# Side-chain changes in a minibinder against an antitoxin domain protein

The target was an antitoxin Xre/MbcA/ParS-like toxin-binding domain-containing protein from Vibrionaceae.

Target sequence: MYAEQLVSLGLVKKGQVINQDTELDIIRHGLSVKHARKVMKDMAMSSGEWVGLIGLSPRSLQRKSDTDLLTPSQSEKTLAIRRVVDLAVDYYGSRPVALDWLKTPQVAFGGKAAVDYLDTNTGIQYVETILNRLMHGMTA

Starting binder sequence: MSKSERVEKIRRRAEILLRNAREEMREYLREAPEGGEEEALRQLRAAIELIKKYLKIALEEVAR

The predicted pose of the binder on its target:
Amino acid sequence: MYAEQLVSLGLVKKGQVINQDTELDIIRHGLSVKHARKVMKDMAMSSGEWVGLIGLSPRSLQRKSDTDLLTPSQSEKTLAIRRVVDLAVDYYGSRPVALDWLKTPQVAFGGKAAVDYLDTNTGIQYVETILNRLMHGMTA
Amino acid sequence: MSKSERVEKIRRRAEILLRNAREEMREYLREAPEGGEEEALRQLRAAIELIKKYLKIALEEVAR
Repeated sequence: MYAEQLVSLGLVKKGQVINQDTELDIIRHGLSVKHARKVMKDMAMSSGEWVGLIGLSPRSLQRKSDTDLLTPSQSEKTLAIRRVVDLAVDYYGSRPVALDWLKTPQVAFGGKAAVDYLDTNTGIQYVETILNRLMHGMTA
Repeated sequence: MSKSERVEKIRRRAEILLRNAREEMREYLREAPEGGEEEALRQLRAAIELIKKYLKIALEEVAR
């Protein structure tokens, strides 16, 4: 995830030194519930949708305060999903269109939508691979 | 970026999106079992609707 996105999410300060370990350290520390909500709000996902994607229950979320931390695994998945959405926005040139694509059934996904693959790291990587292939076709 | 450059960027992206939608439909039909034609057309229609939405939003932004 790029520095601009980390600053926008409040995960680093503007002007903070950012290197290859910065995102790893954020993930290992854990995202706060507040930061996770911002990531998912930016993707126009309801709390019911995104808690299921990262392996959190609605009941568990209700018991957490905004300052409580997600696990490293939940934090990594949250940022990986955001990265996939950012790739789709790059491809379609429009956030509303990219979000619609995420929920549109596709032959590449066996008649399911990309969002149906985002609950596992393998599915996230698959969607990312498809988007990268589509984007490489843009340069051909 | 000038208005003319923005319009050209929109045209180029739309052409790429259309080309990719056609190629994905063609790949599906080539590999699909018998009876996959209706699903391929539904997928193509969905892709076209996304491209139409892109054009609507992008051209409205240029007009502002």

All structures and binding effects here were computed and would need to be confirmed by experiment.

## R19F

The R19F variant was superior to the starting design by the score. In the binder's first helix, Arg19 had hydrogen-bonded to the backbone of target Gly137, whereas Phe19 lay against target Met138. An aromatic ring suits the flexible, nonpolar side chain of methionine, and this contact may have been worth more than the hydrogen bond it replaced. The variant became the parent sequence.

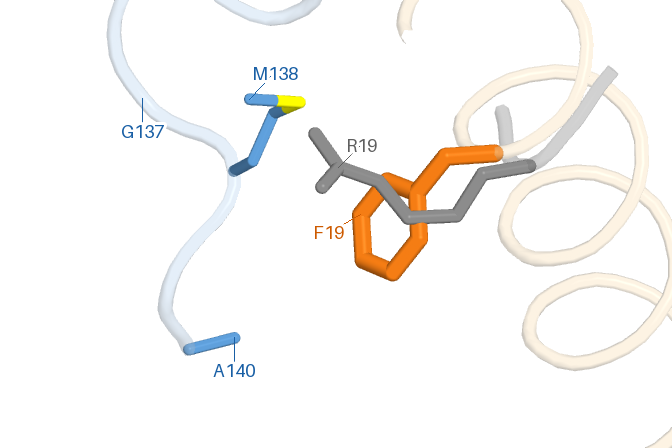
R19F near target Gly137, Met138 and Ala140, with the old side chain gray, the new one orange and the target's residues blue. In every panel, a dashed line is a polar contact in that particular model; the description keeps to bonds found in a majority of the models.

## N20L/L50W

Combining N20L with L50W gave a variant far inferior to the parent sequence. Binder Asn20 had hydrogen-bonded to target Tyr91 and the backbone of Leu134, while Leu50, on the binder's second helix, had nestled among target Tyr92, Val97, Asp100 and Trp101. No reliable bound arrangement was predicted afterward. Leucine cannot make asparagine's side-chain hydrogen bonds, and tryptophan may have been too bulky, but the two effects could not be separated.

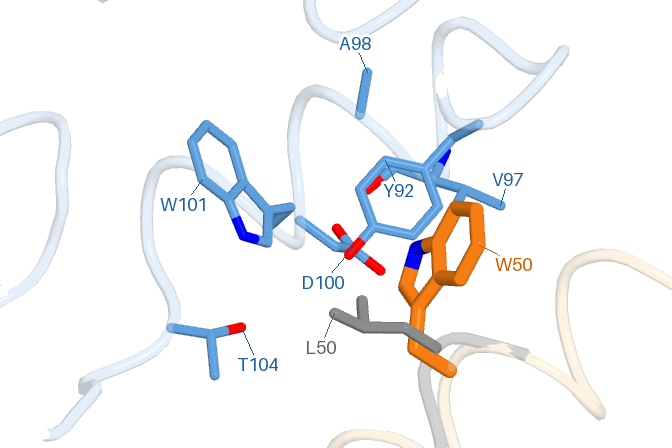
L50W overlaid on the parent's pose, near target Tyr92, Val97, Asp100 and Trp101.

## R13E

By the score, R13E was far inferior. Arg13, in the binder's first helix, had hydrogen-bonded to the backbone of target Asp90 and Tyr91 and rested against Tyr92 and Gly93. With glutamate there, the binder's placement became uncertain. Backbone carbonyls need hydrogen-bond donors, so exchanging arginine for a negatively charged acceptor probably removed an anchor.

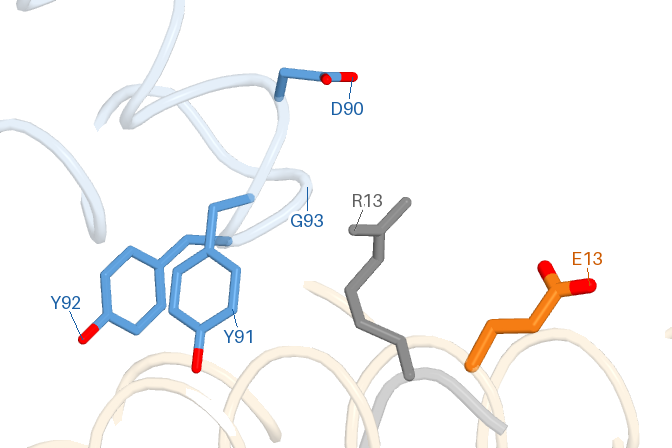
R13E overlaid on the parent's pose, beside target Asp90, Tyr91, Tyr92 and Gly93.

## L50D

The single change L50D proved far inferior to the parent sequence. Binder Leu50 had occupied a largely nonpolar patch formed by target Tyr92, Val97 and Trp101, alongside Asp100. The variant could not be positioned with confidence. Burying a carboxylate is costly, especially beside another acidic residue, which likely made aspartate a poor match.

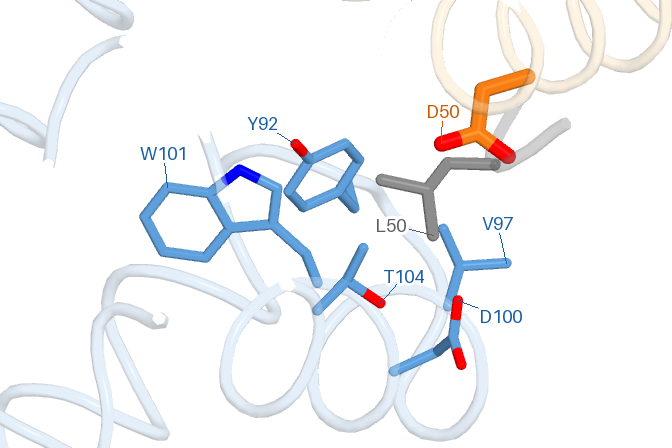
L50D among target Tyr92, Val97, Asp100, Trp101 and Thr104.

## R13N/F19W

The score placed R13N/F19W as far inferior, and the modelled complex was unreliable. Asparagine can donate hydrogen bonds, but it may have been too short to reach the backbone of target Asp90 and Tyr91 as binder Arg13 had. Tryptophan also enlarged the binder ring that had touched target Met138, and either change could have contributed.

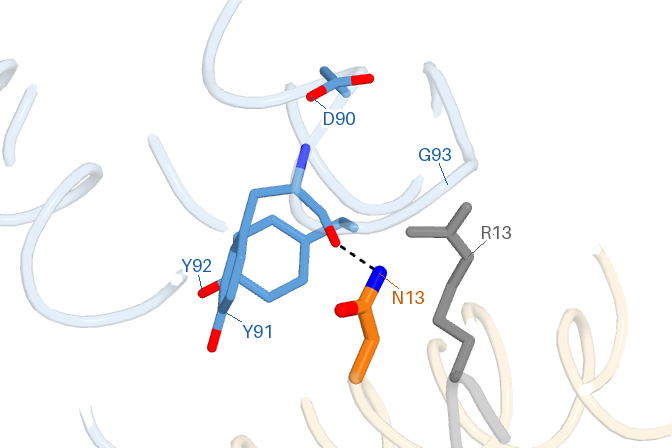
R13N beside target Asp90, Tyr91, Tyr92 and Gly93.

## L17W/K53I

With L17W/K53I, the design was far inferior by the score. Binder Leu17, in the first helix, had contacted target Tyr91 and Tyr92. Binder Lys53, in the second, had lain along target Pro96 and Val97 and formed a salt bridge with Asp100. No convincing binding mode emerged for the variant, perhaps because tryptophan crowded the tyrosines, because isoleucine lacked the charge, or both.

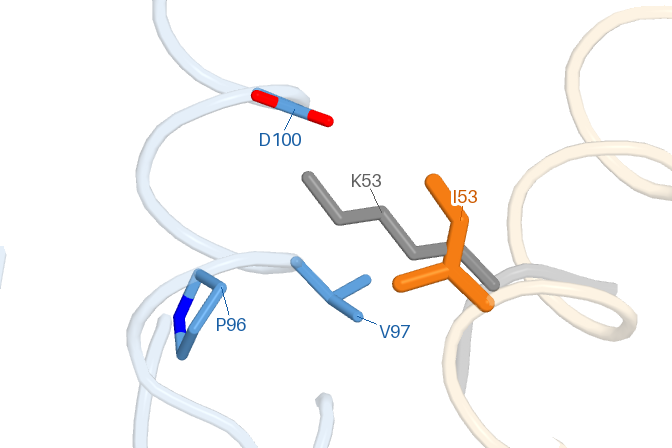
K53I overlaid on the parent's pose, near target Pro96, Val97 and Asp100.

## E24R/Y28F

The E24R/Y28F variant was far inferior to the parent sequence. In the binder's first helix, Glu24 had touched target Leu134, and Tyr28 had touched target Val107. One change reversed a charge and the other removed a hydroxyl group. The earlier packing contacts did not readily explain so large a loss, and the variant's own contacts were too uncertain to interpret.

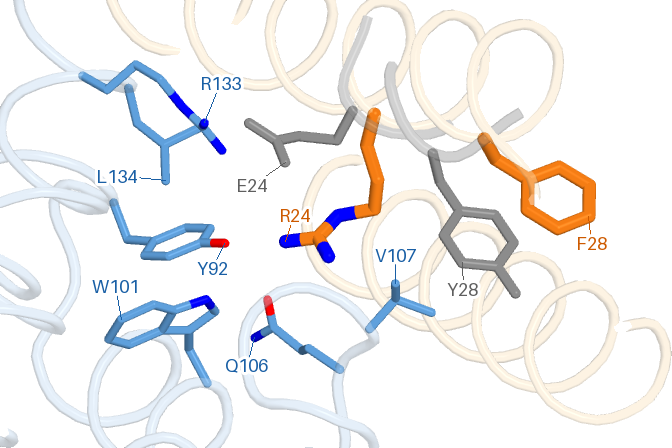
E24R/Y28F overlaid on the parent's pose, with target residues including Val107, Arg133 and Leu134.

## I57T

On its own, I57T made the design far inferior by the score. Ile57, in the binder's second helix, had rested on the ring of target Pro96. Threonine keeps the branched shape but is smaller and more polar, so it probably covered that ring less well. The prediction no longer settled on a dependable complex.

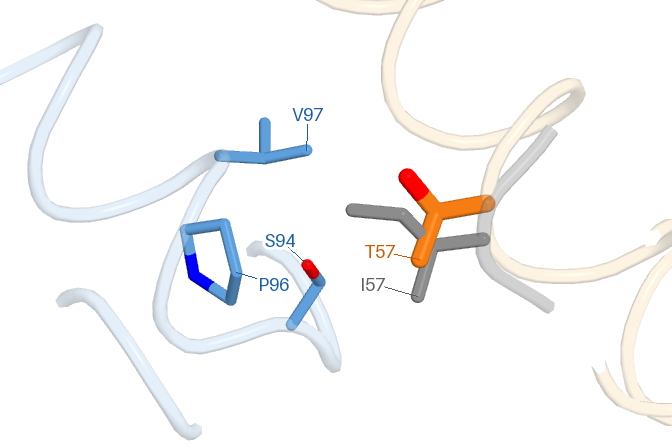
I57T near target Ser94, Pro96 and Val97.

## S4E/M25V

The pair S4E/M25V was superior by the score. Neither of these positions in the binder's first helix made a consistent contact with the target, before or after, so the contacts did not explain the gain. An effect on the binder's own fold or charge was possible. Both changes joined R19F in the parent sequence.

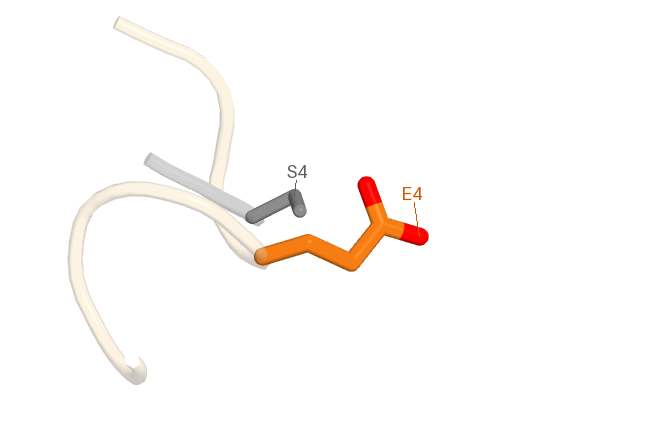
S4E on the binder, with no target residue near enough to be drawn.

## I16R/L17Q

Against the updated parent sequence, I16R/L17Q was far inferior. Binder Ile16 had contacted target Met138, and its neighbor Leu17 had met target Tyr91 and Tyr92. Making both side chains polar may have disrupted a nonpolar stretch of the first helix. Without a trustworthy model of the complex, neither change could be singled out.

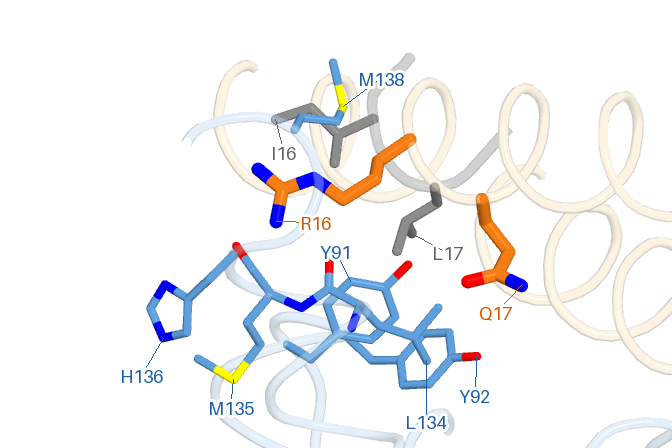
I16R/L17Q overlaid on the parent's pose, near target Tyr91, Tyr92, Leu134, Met135 and Met138.

## K53M

K53M came out far inferior by the score, and the binder's position on the target was left in doubt. Methionine resembles the long nonpolar stem of lysine and could in principle still lie along target Pro96 and Val97. It cannot form a salt bridge with target Asp100, however, which suggested that the positive charge of binder Lys53 mattered.

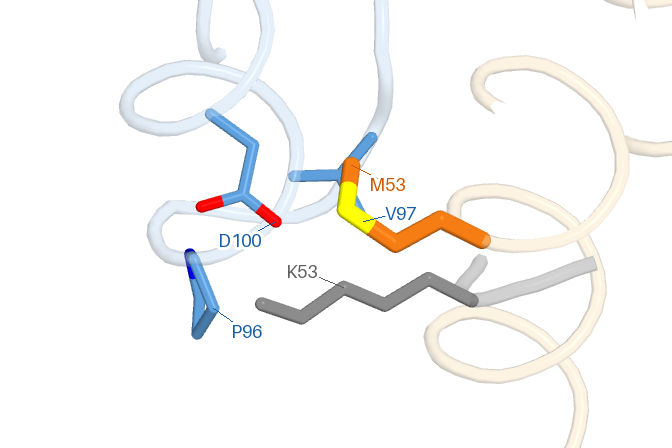
K53M overlaid on the parent's pose, beside target Pro96, Val97 and Asp100.

## R13L

The R13L variant was far inferior to the parent sequence. Binder Leu13 touched target Val97 in place of arginine's contacts with target Asp90 through Gly93, and the binder shifted. Its Ile16 gained contacts with target Tyr91 and Tyr92, and its Phe19 with target Gly137. Meanwhile, binder Leu17 lost target Tyr91, and binder Asn20 lost both its packing and its backbone hydrogen bond with target Leu134. Taken with the glutamate and asparagine variants, this suggested that position 13 needed both reach and hydrogen-bond donors.

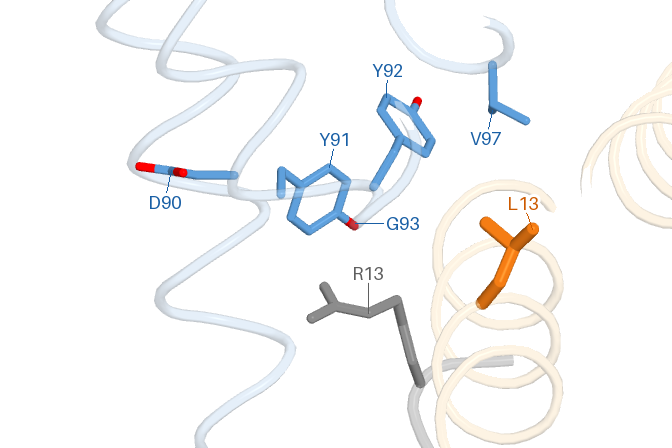
R13L with target Asp90, Tyr91, Tyr92, Gly93 and Val97.

## E24R/I57A

Together, E24R/I57A produced a far inferior variant with no clear bound arrangement. The charge reversal again affected the binder residue beside target Leu134, while alanine removed most of the side chain that had covered target Pro96. Given the I57T result, trimming binder Ile57 might have been enough to cause the loss. E24R was never tested alone.

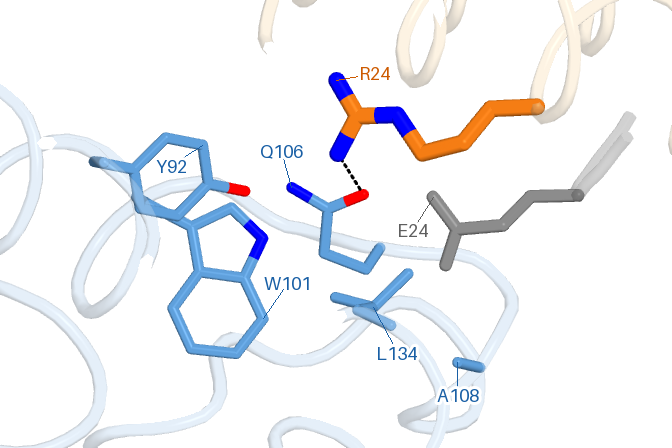
E24R near target Tyr92, Trp101, Gln106, Ala108 and Leu134.

## Y28V/Q43S

By the score, Y28V/Q43S was far inferior. Gln43, in the binder's second helix, had lain against target Gln106 and Val107, hydrogen-bonding to the former and to the backbone of the latter. Binder Tyr28 had also touched target Val107. Both replacements were shorter and may have fallen short of this target loop, although the variant could not be placed reliably.

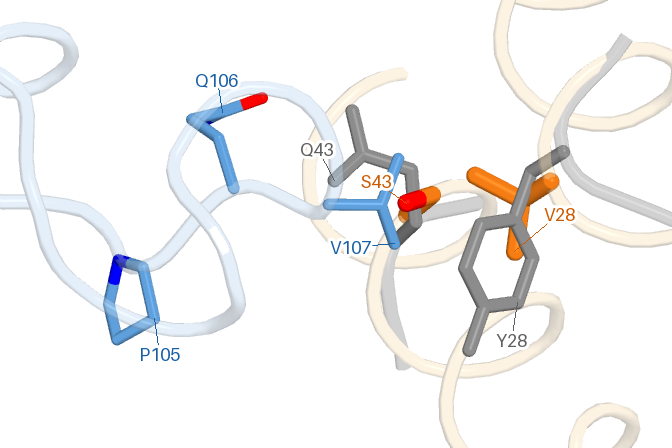
Y28V/Q43S overlaid on the parent's pose, beside target Pro105, Gln106 and Val107.

## L17M/I57A

L17M/I57A left the design far inferior to the parent sequence, with an uncertain binding mode. Methionine kept binder position 17 nonpolar, though more flexible, where leucine had met target Tyr91 and Tyr92. Reduced coverage of target Pro96 would fit all the variants that shortened binder Ile57, but a cost from L17M could not be excluded.

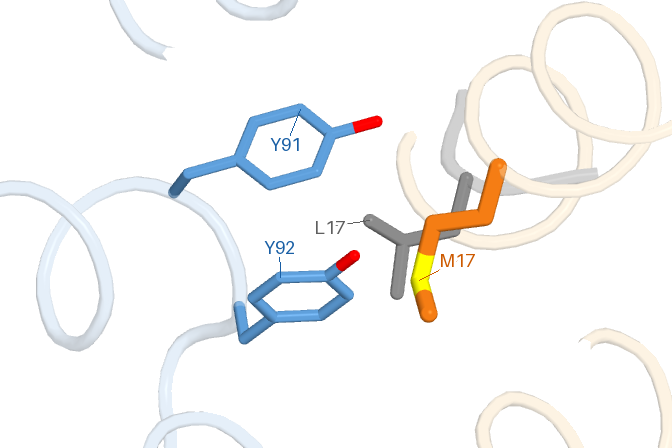
L17M beside target Tyr91 and Tyr92.

## I16H/E49R

The I16H/E49R variant was superior by the score. Where binder Ile16 had touched target Met138, His16 hydrogen-bonded to the backbone of target Leu134 and lay against Met135. In the binder's second helix, Glu49 had made no lasting contact, whereas Arg49 formed a salt bridge with target Asp100 and a hydrogen bond with Thr104. Binder Glu24 also gained a contact with target Met138. Both changes plausibly helped by pairing with polar groups on the target, though neither was isolated, and both were carried forward.

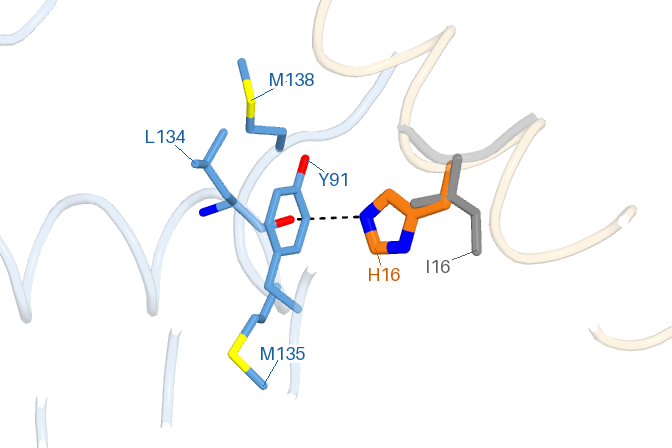
I16H near target Tyr91, Leu134, Met135 and Met138.

## S4E/I16H/R19F/M25V/E49R

The best design overall carried S4E/I16H/R19F/M25V/E49R. It was far superior to the start by the score, and its interface was predicted with confidence. Binder Phe19 was retained, although its earlier contact with target Met138 was not among those of the final model.

Final binder sequence: MSKEERVEKIRRRAEHLLFNAREEVREYLREAPEGGEEEALRQLRAAIRLIKKYLKIALEEVAR

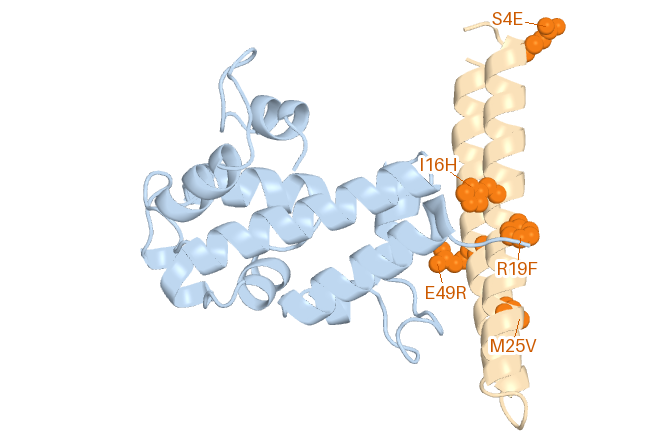
The whole final complex, with the target pale blue, the binder pale orange and the side chains that differ from the start as orange spheres.

## What this target wanted from a binder

On the binder's first helix, the predictions favored a long hydrogen-bond donor, Arg13, facing the backbone of target Asp90 and Tyr91. On the second, they favored nonpolar Leu50 against target Tyr92, Val97 and Trp101, positive Lys53 beside target Asp100, and nonpolar Ile57 over target Pro96. Single changes supported each of these preferences, as well as phenylalanine over arginine at binder position 19.

Paired changes gave less direct support to binder Leu17 against the target tyrosines, to hydrogen-bonding His16 and Asn20 near target Leu134, to Tyr28 and Gln43 at target Val107, and to Arg49 as a second positive partner for target Asp100.

The predictions disfavored an acidic residue at binder position 13 or 50, a purely nonpolar replacement for Arg13 or Lys53, and a smaller or more polar side chain at 57. Predicted binding was best when the nonpolar contacts were preserved and the surrounding polar side chains could reach the target's backbone and its Asp100.